Recognition of a cyanovirin-N domain-containing protein by a nanobody

The nanobody covered a surface made of a short helix, neighbouring strands and adjoining loops on a cyanovirin-N domain-containing protein from Herpotrichiellaceae. All structures were computed, and every change in binding reflects a model's judgment of the interface, not a measurement.

Target, possibly one domain of the full protein: MVRLRLTNNQTGHGVNAEIPLVNHQQPISQFYASSFDSSGKFMINAAELTADFQGVEVVVNAGGQSVTLTTNQNSKQFNGLVDAAHGSILARKA

Starting nanobody: QVQLVESGGGSVQAGGSLRLSCAASGVTGILTSMGWFRQAPGKQREFVAAIKIDNGITYYADSVKGRFTITRDNAKNTMYLQMDSLKPEDTAVYYCNAAVKSSSGIIRAYWGQGTQVTVSS

Residues are numbered sequentially along each chain, not by an antibody scheme. The binder's CDR1, CDR3 and framework met the target helix, Ser29 to Ser34. CDR2 reached the following loop, Phe36 to Gly40, while CDR3 also paired with the strand from Asn16 to Glu18. Each mutant was made from, and compared with, the working design, meaning the best so far.

Mutant 1. K52Q in CDR2 was predicted to strongly disfavor binding. Binder Lys52 had hydrogen-bonded to the backbone of target Ser34 and Phe36; with glutamine, no reliable complex emerged. A shorter, neutral side chain probably served those backbone oxygens poorly.

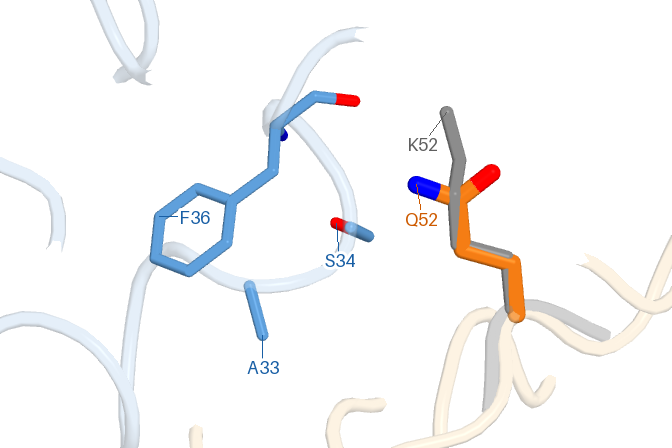
K52Q laid onto the earlier pose near target Ala33, Ser34 and Phe36, with the old side chain gray, the new orange and target residues blue. Here and below, any dashes link polar atoms that lie close in one sampled model; a bond that most other predictions lack is treated as absent in the text.

Mutant 2. Predicted binding after T32K in CDR1 together with K52L was much weaker. Binder Thr32 and Lys52 had both hydrogen-bonded to target Ser34, and the mutant could not be placed with confidence. Leucine's side chain cannot donate such bonds, but either mutation could have been responsible.

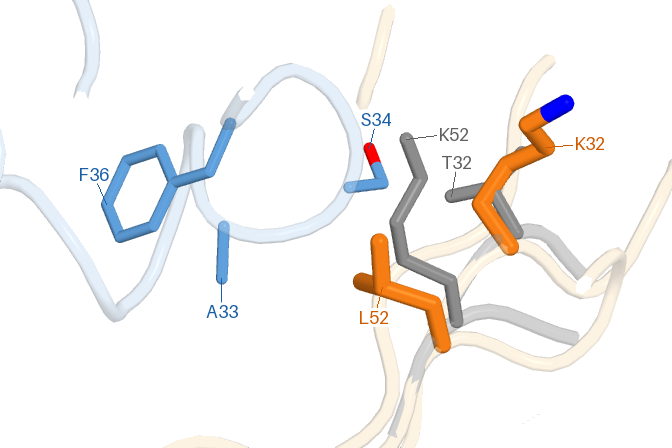
K52L and T32K near target Ala33, Ser34 and Phe36.

Mutant 3. K52P marked a large predicted regression from the working design. Again the binding mode was uncertain. Proline removed the amine that had reached the target backbone and may also have distorted CDR2.

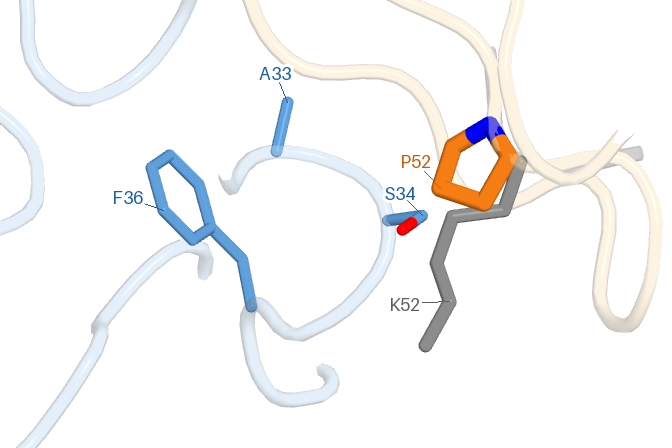
K52P near target Ala33, Ser34 and Phe36.

Mutant 4. A50G with K52R, both in CDR2, strongly disfavored binding in the model. Binder Ala50 had only grazed target Ala33, and arginine kept lysine's positive charge, yet no dependable pose resulted. The old contacts offered no clear explanation.

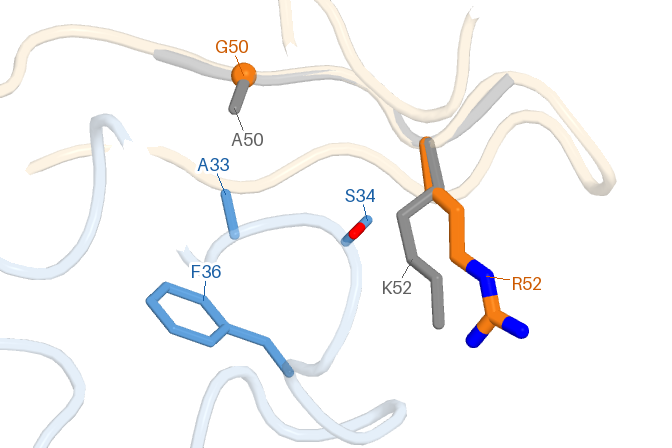
K52R and A50G laid onto the earlier pose near target Ala33, Ser34 and Phe36.

Mutant 5. Computed binding after Y59I in CDR2 was about the same, and tyrosine stayed. Isoleucine gave up the hydrogen bonds to the backbone of target Phe36 and Asp37 but still rested against Phe36 and Gly40. Nonpolar bulk apparently could suffice here.

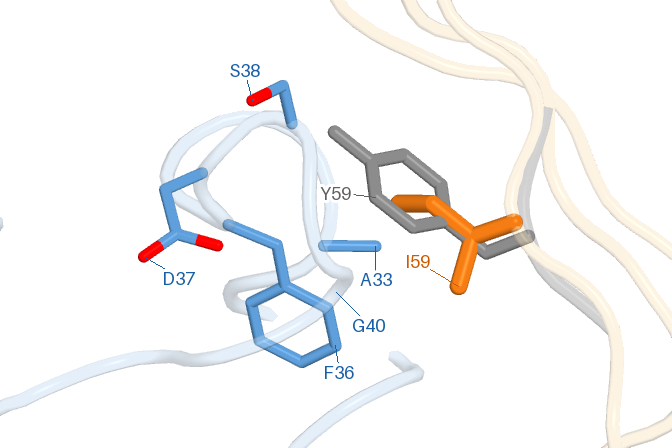
Y59I beside target Phe36, Asp37, Ser38 and Gly40.

Mutant 6. I57D in CDR2 was a predicted improvement and entered the working design. Isoleucine had leaned on target Ser38, whereas aspartate hardly reached it. No new contact explained the gain; a polar side chain may simply have suited this edge of the interface.

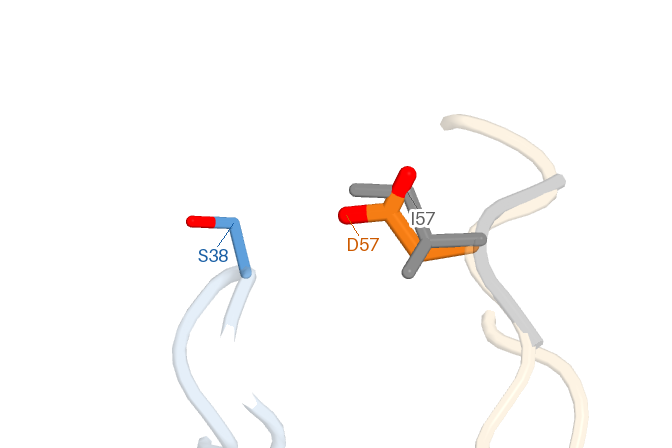
I57D beside target Ser38.

Mutant 7. A99L in CDR3 was predicted to favor binding and was kept. Alanine had scarcely met target Phe31, but leucine lay against Phe31, Tyr32 and Ala33, probably filling a nonpolar space along the helix. The gain came although binder Lys52 lost its bond to the target Ser34 backbone and binder Asn97 its packing against target Gln30.

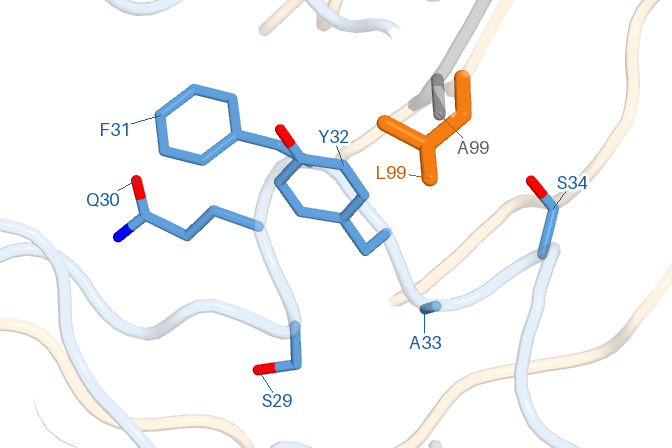
A99L against the target helix, Ser29 to Ser34.

Mutant 8. Modelled binding after S33A in CDR1 with G105D in CDR3 was stronger, and both were carried forward. Binder residue 33 still abutted target Ser34, and residue 105 still only brushed target Asn16. These unchanged contacts neither explained the gain nor assigned it to one mutation.

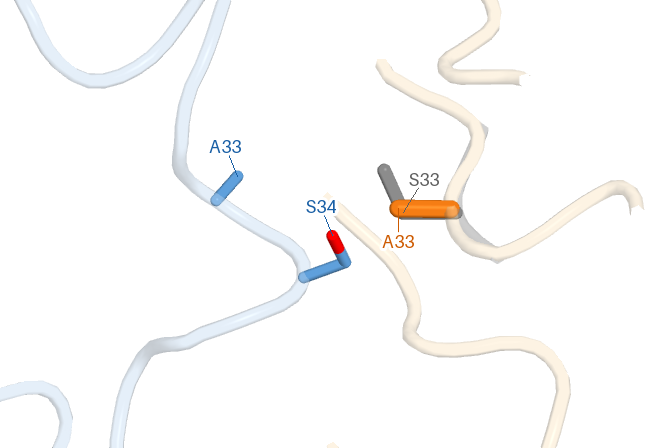
S33A near target Ala33 and Ser34.

Mutant 9. T32N with D57N was a predicted regression. At binder position 32, a hydrogen bond to target Ser34 became simple packing, while residue 57 stayed at the fringe of target Ser38. Binder Tyr59 also lost its bond to the target Phe36 backbone. The lost bonds or the lost charge could have mattered.

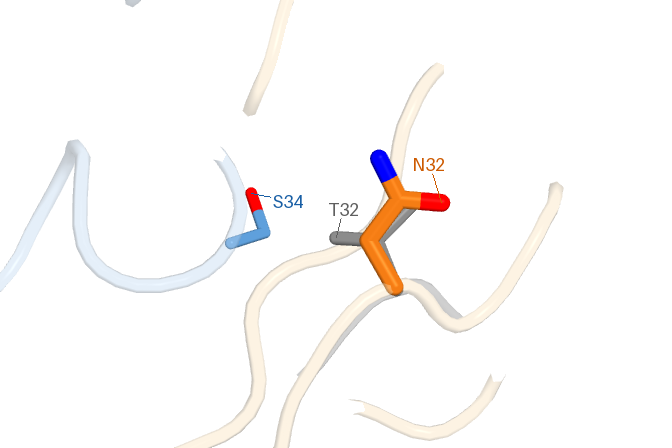
T32N beside target Ser34.

Mutant 10. The reversion L99A strongly disfavored computed binding. Contact with target Phe31, Tyr32 and Ala33 shrank to a slight touch on Phe31, and binder Thr32 lost its bond to target Ser34. Binder Lys52 and Asn97 recovered their earlier contacts, which apparently could not replace leucine's packing.

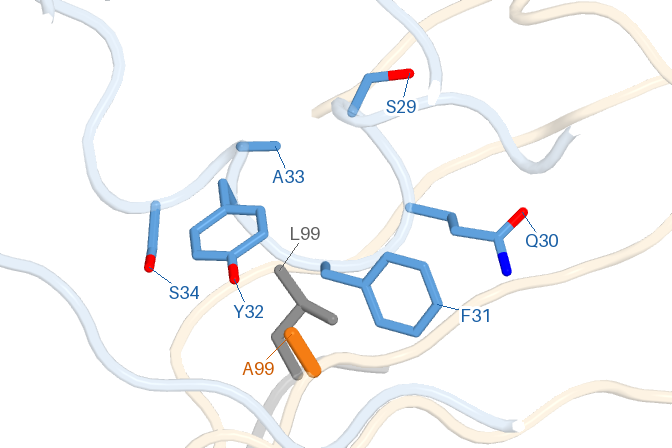
L99A against the target helix, Ser29 to Ser34.

Mutant 11. Predicted binding after D105S was essentially unchanged, so aspartate remained. Both side chains made only marginal contact with target Asn16, suggesting that a negative charge was not needed here.

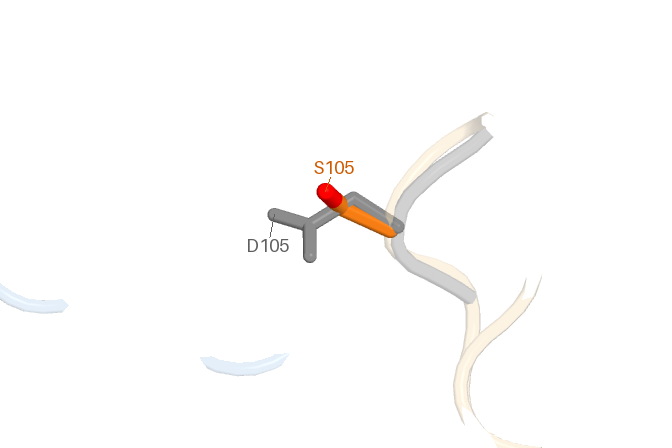
D105S, with no target residue close enough to be drawn.

Mutant 12. Y59Q was a step back in the predictions. Glutamine kept contact with target Gly40 but lost both the packing against Phe36 and the backbone hydrogen bonds. Binder Phe47 and Leu99 also parted from target Ser29 and Tyr32, respectively. Since isoleucine had been tolerated, the missing Phe36 packing was the likelier cause.

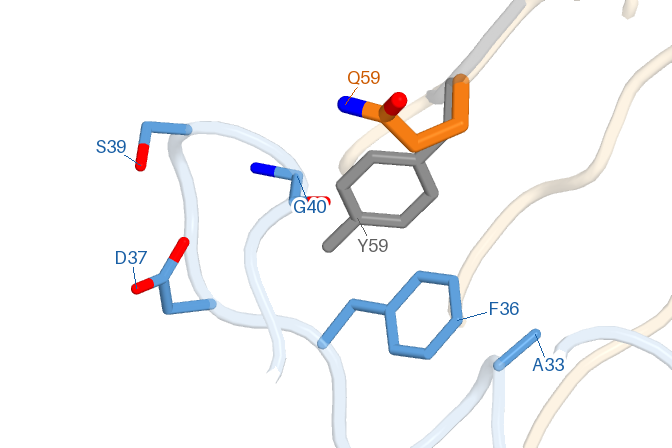
Y59Q near target Phe36, Asp37 and Gly40.

Mutant 13. L99F with I107K, both in CDR3, was predicted to strongly disfavor binding. Binder Leu99 had fitted against the helix, while Ile107 had touched target Ala17 and paired backbone to backbone with Asn16 and Glu18. The mutant found no convincing pose. The ring may have crowded the helix, or the lysine unsettled the strand pairing.

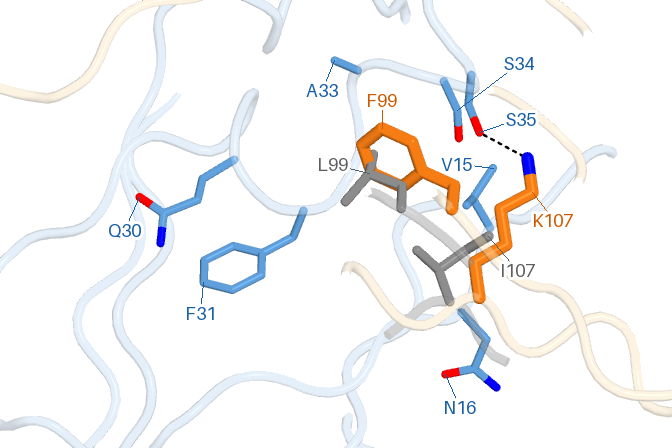
I107K and L99F near target Val15, Asn16, Gln30 and Phe31.

Mutant 14. Modelled binding after Y59A was much weaker. Alanine held no consistent contact with the target, and binder Phe37 lost touch with target Pro27. Tyrosine, isoleucine, glutamine and alanine together suggested a need for a sizeable hydrophobic side chain against target Phe36.

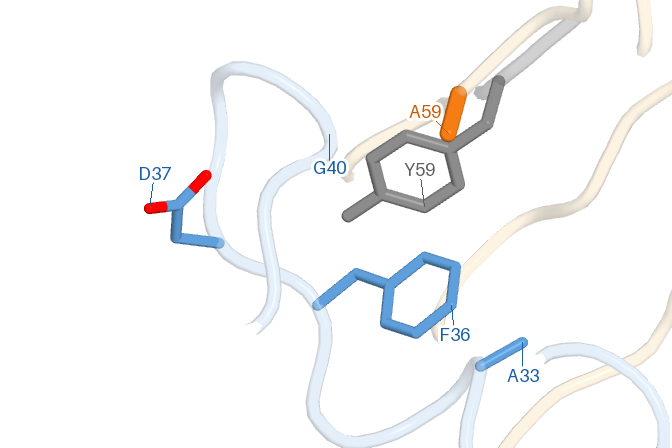
Y59A near target Phe36, Asp37 and Gly40.

Mutant 15. L99W was a large computed regression. Tryptophan touched target Gln30, Phe31, Ala33 and Ser34 and hydrogen-bonded to the Gln30 backbone, but no longer met Tyr32. Binder Phe37, Phe47 and Lys52 lost their packing against target Pro27, Ser29 and Ser34, respectively. The large ring probably gained its own contacts by levering the rest of the binder away.

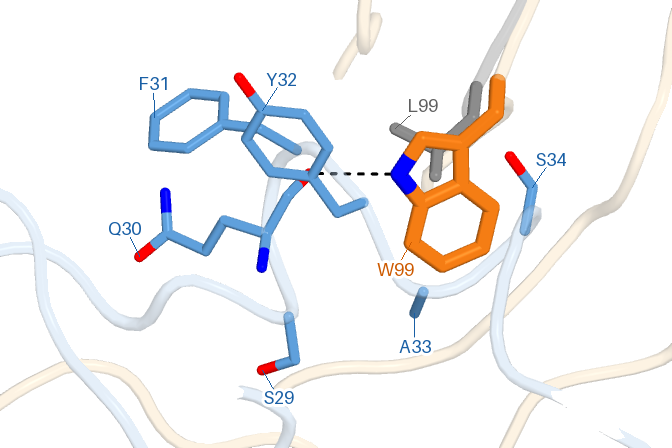
L99W against the target helix, Ser29 to Ser34.

Mutant 16. K52R alone had a neutral predicted influence on binding, and lysine stayed. Arginine kept the bond to the target Phe36 backbone and added one to the Ser34 backbone. Either long, cationic donor seemed to serve, so the decline in mutant 4 may have involved A50G or the earlier sequence background.

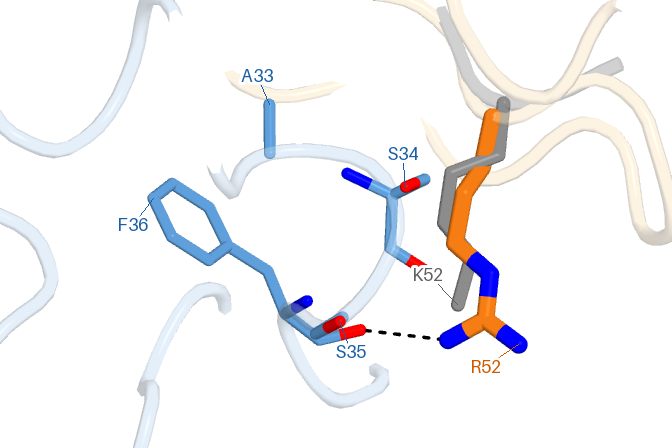
K52R near target Ala33, Ser34, Ser35 and Phe36.

Mutant 17. Computed binding after A50I was weaker. Isoleucine pressed against target Ala33, and binder Lys52 regained its bond to the target Ser34 backbone. However, binder Phe47 left target Ser29, Leu99 left target Tyr32, and Tyr59 lost its bond to target Phe36. The added bulk probably shifted the binder on the helix.

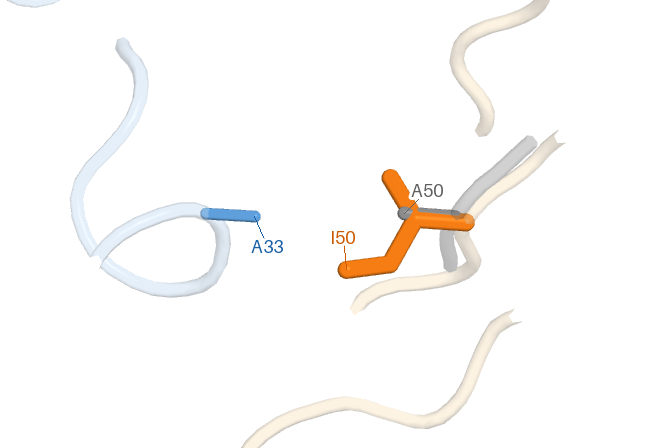
A50I beside target Ala33.

Mutant 18. A33Q with D105L fell far behind the working design in the predictions. Binder Ala33 had sat against target Ser34 and Asp105 had skirted target Asn16; the mutant had no trustworthy pose. Crowding by glutamine or an exposed leucine was plausible, but the two were not separated.

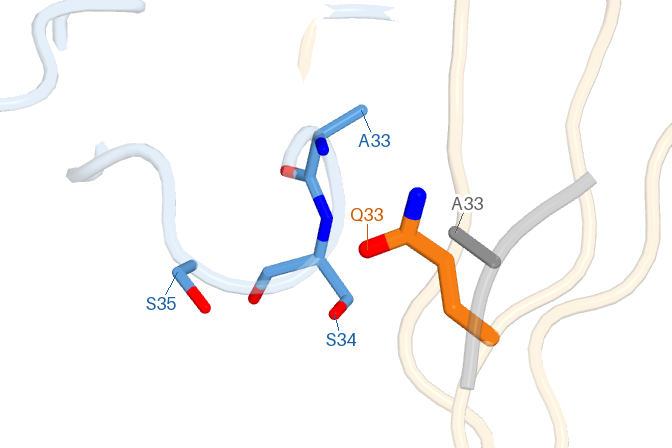
A33Q near target Ala33, Ser34 and Ser35.

The best design overall was mutant 8, carrying S33A, I57D, A99L and G105D. It had a confidently modelled interface and was predicted to bind far better than the starting nanobody.

Final nanobody: QVQLVESGGGSVQAGGSLRLSCAASGVTGILTAMGWFRQAPGKQREFVAAIKIDNGDTYYADSVKGRFTITRDNAKNTMYLQMDSLKPEDTAVYYCNALVKSSSDIIRAYWGQGTQVTVSS

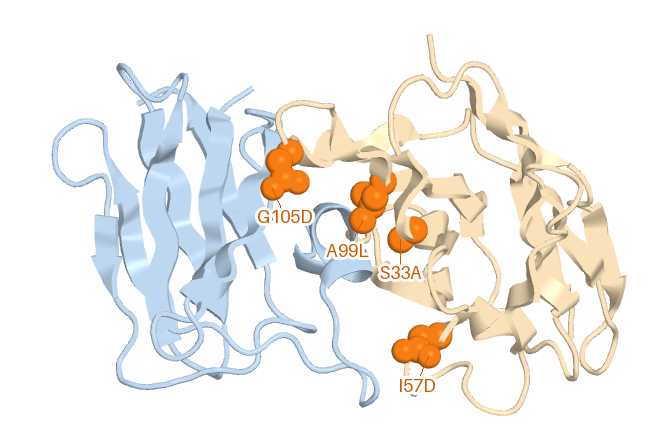
The whole final complex, with the target pale blue, the binder pale orange and side chains that differ from the start as orange spheres.

On this target, the predictions favored a close fit around the helix and the following loop. At the binder's key positions they preferred a medium-sized aliphatic side chain, leucine, at 99 against target Phe31, Tyr32 and Ala33; lysine or arginine at 52 to reach the target backbone; and tyrosine or isoleucine at 59 against target Phe36. Aspartate beat isoleucine at 57, and 105 accepted aspartate or serine. Alanine at 50 was preferred to isoleucine, while support for Thr32 and Ala33 in the binder came only from paired mutations.

The binder's framework residues Phe37, Phe47 and Trp111 around target Pro27, Ser29 and Gln30 persisted, as did CDR3's pairing with the target strand and the salt bridge from binder Arg108 to target Glu18, though none was tested alone. The predictions argued against uncharged residues at 52, alanine or glutamine at 59, alanine or tryptophan at 99, and extra bulk that gained a local contact at the expense of those around it.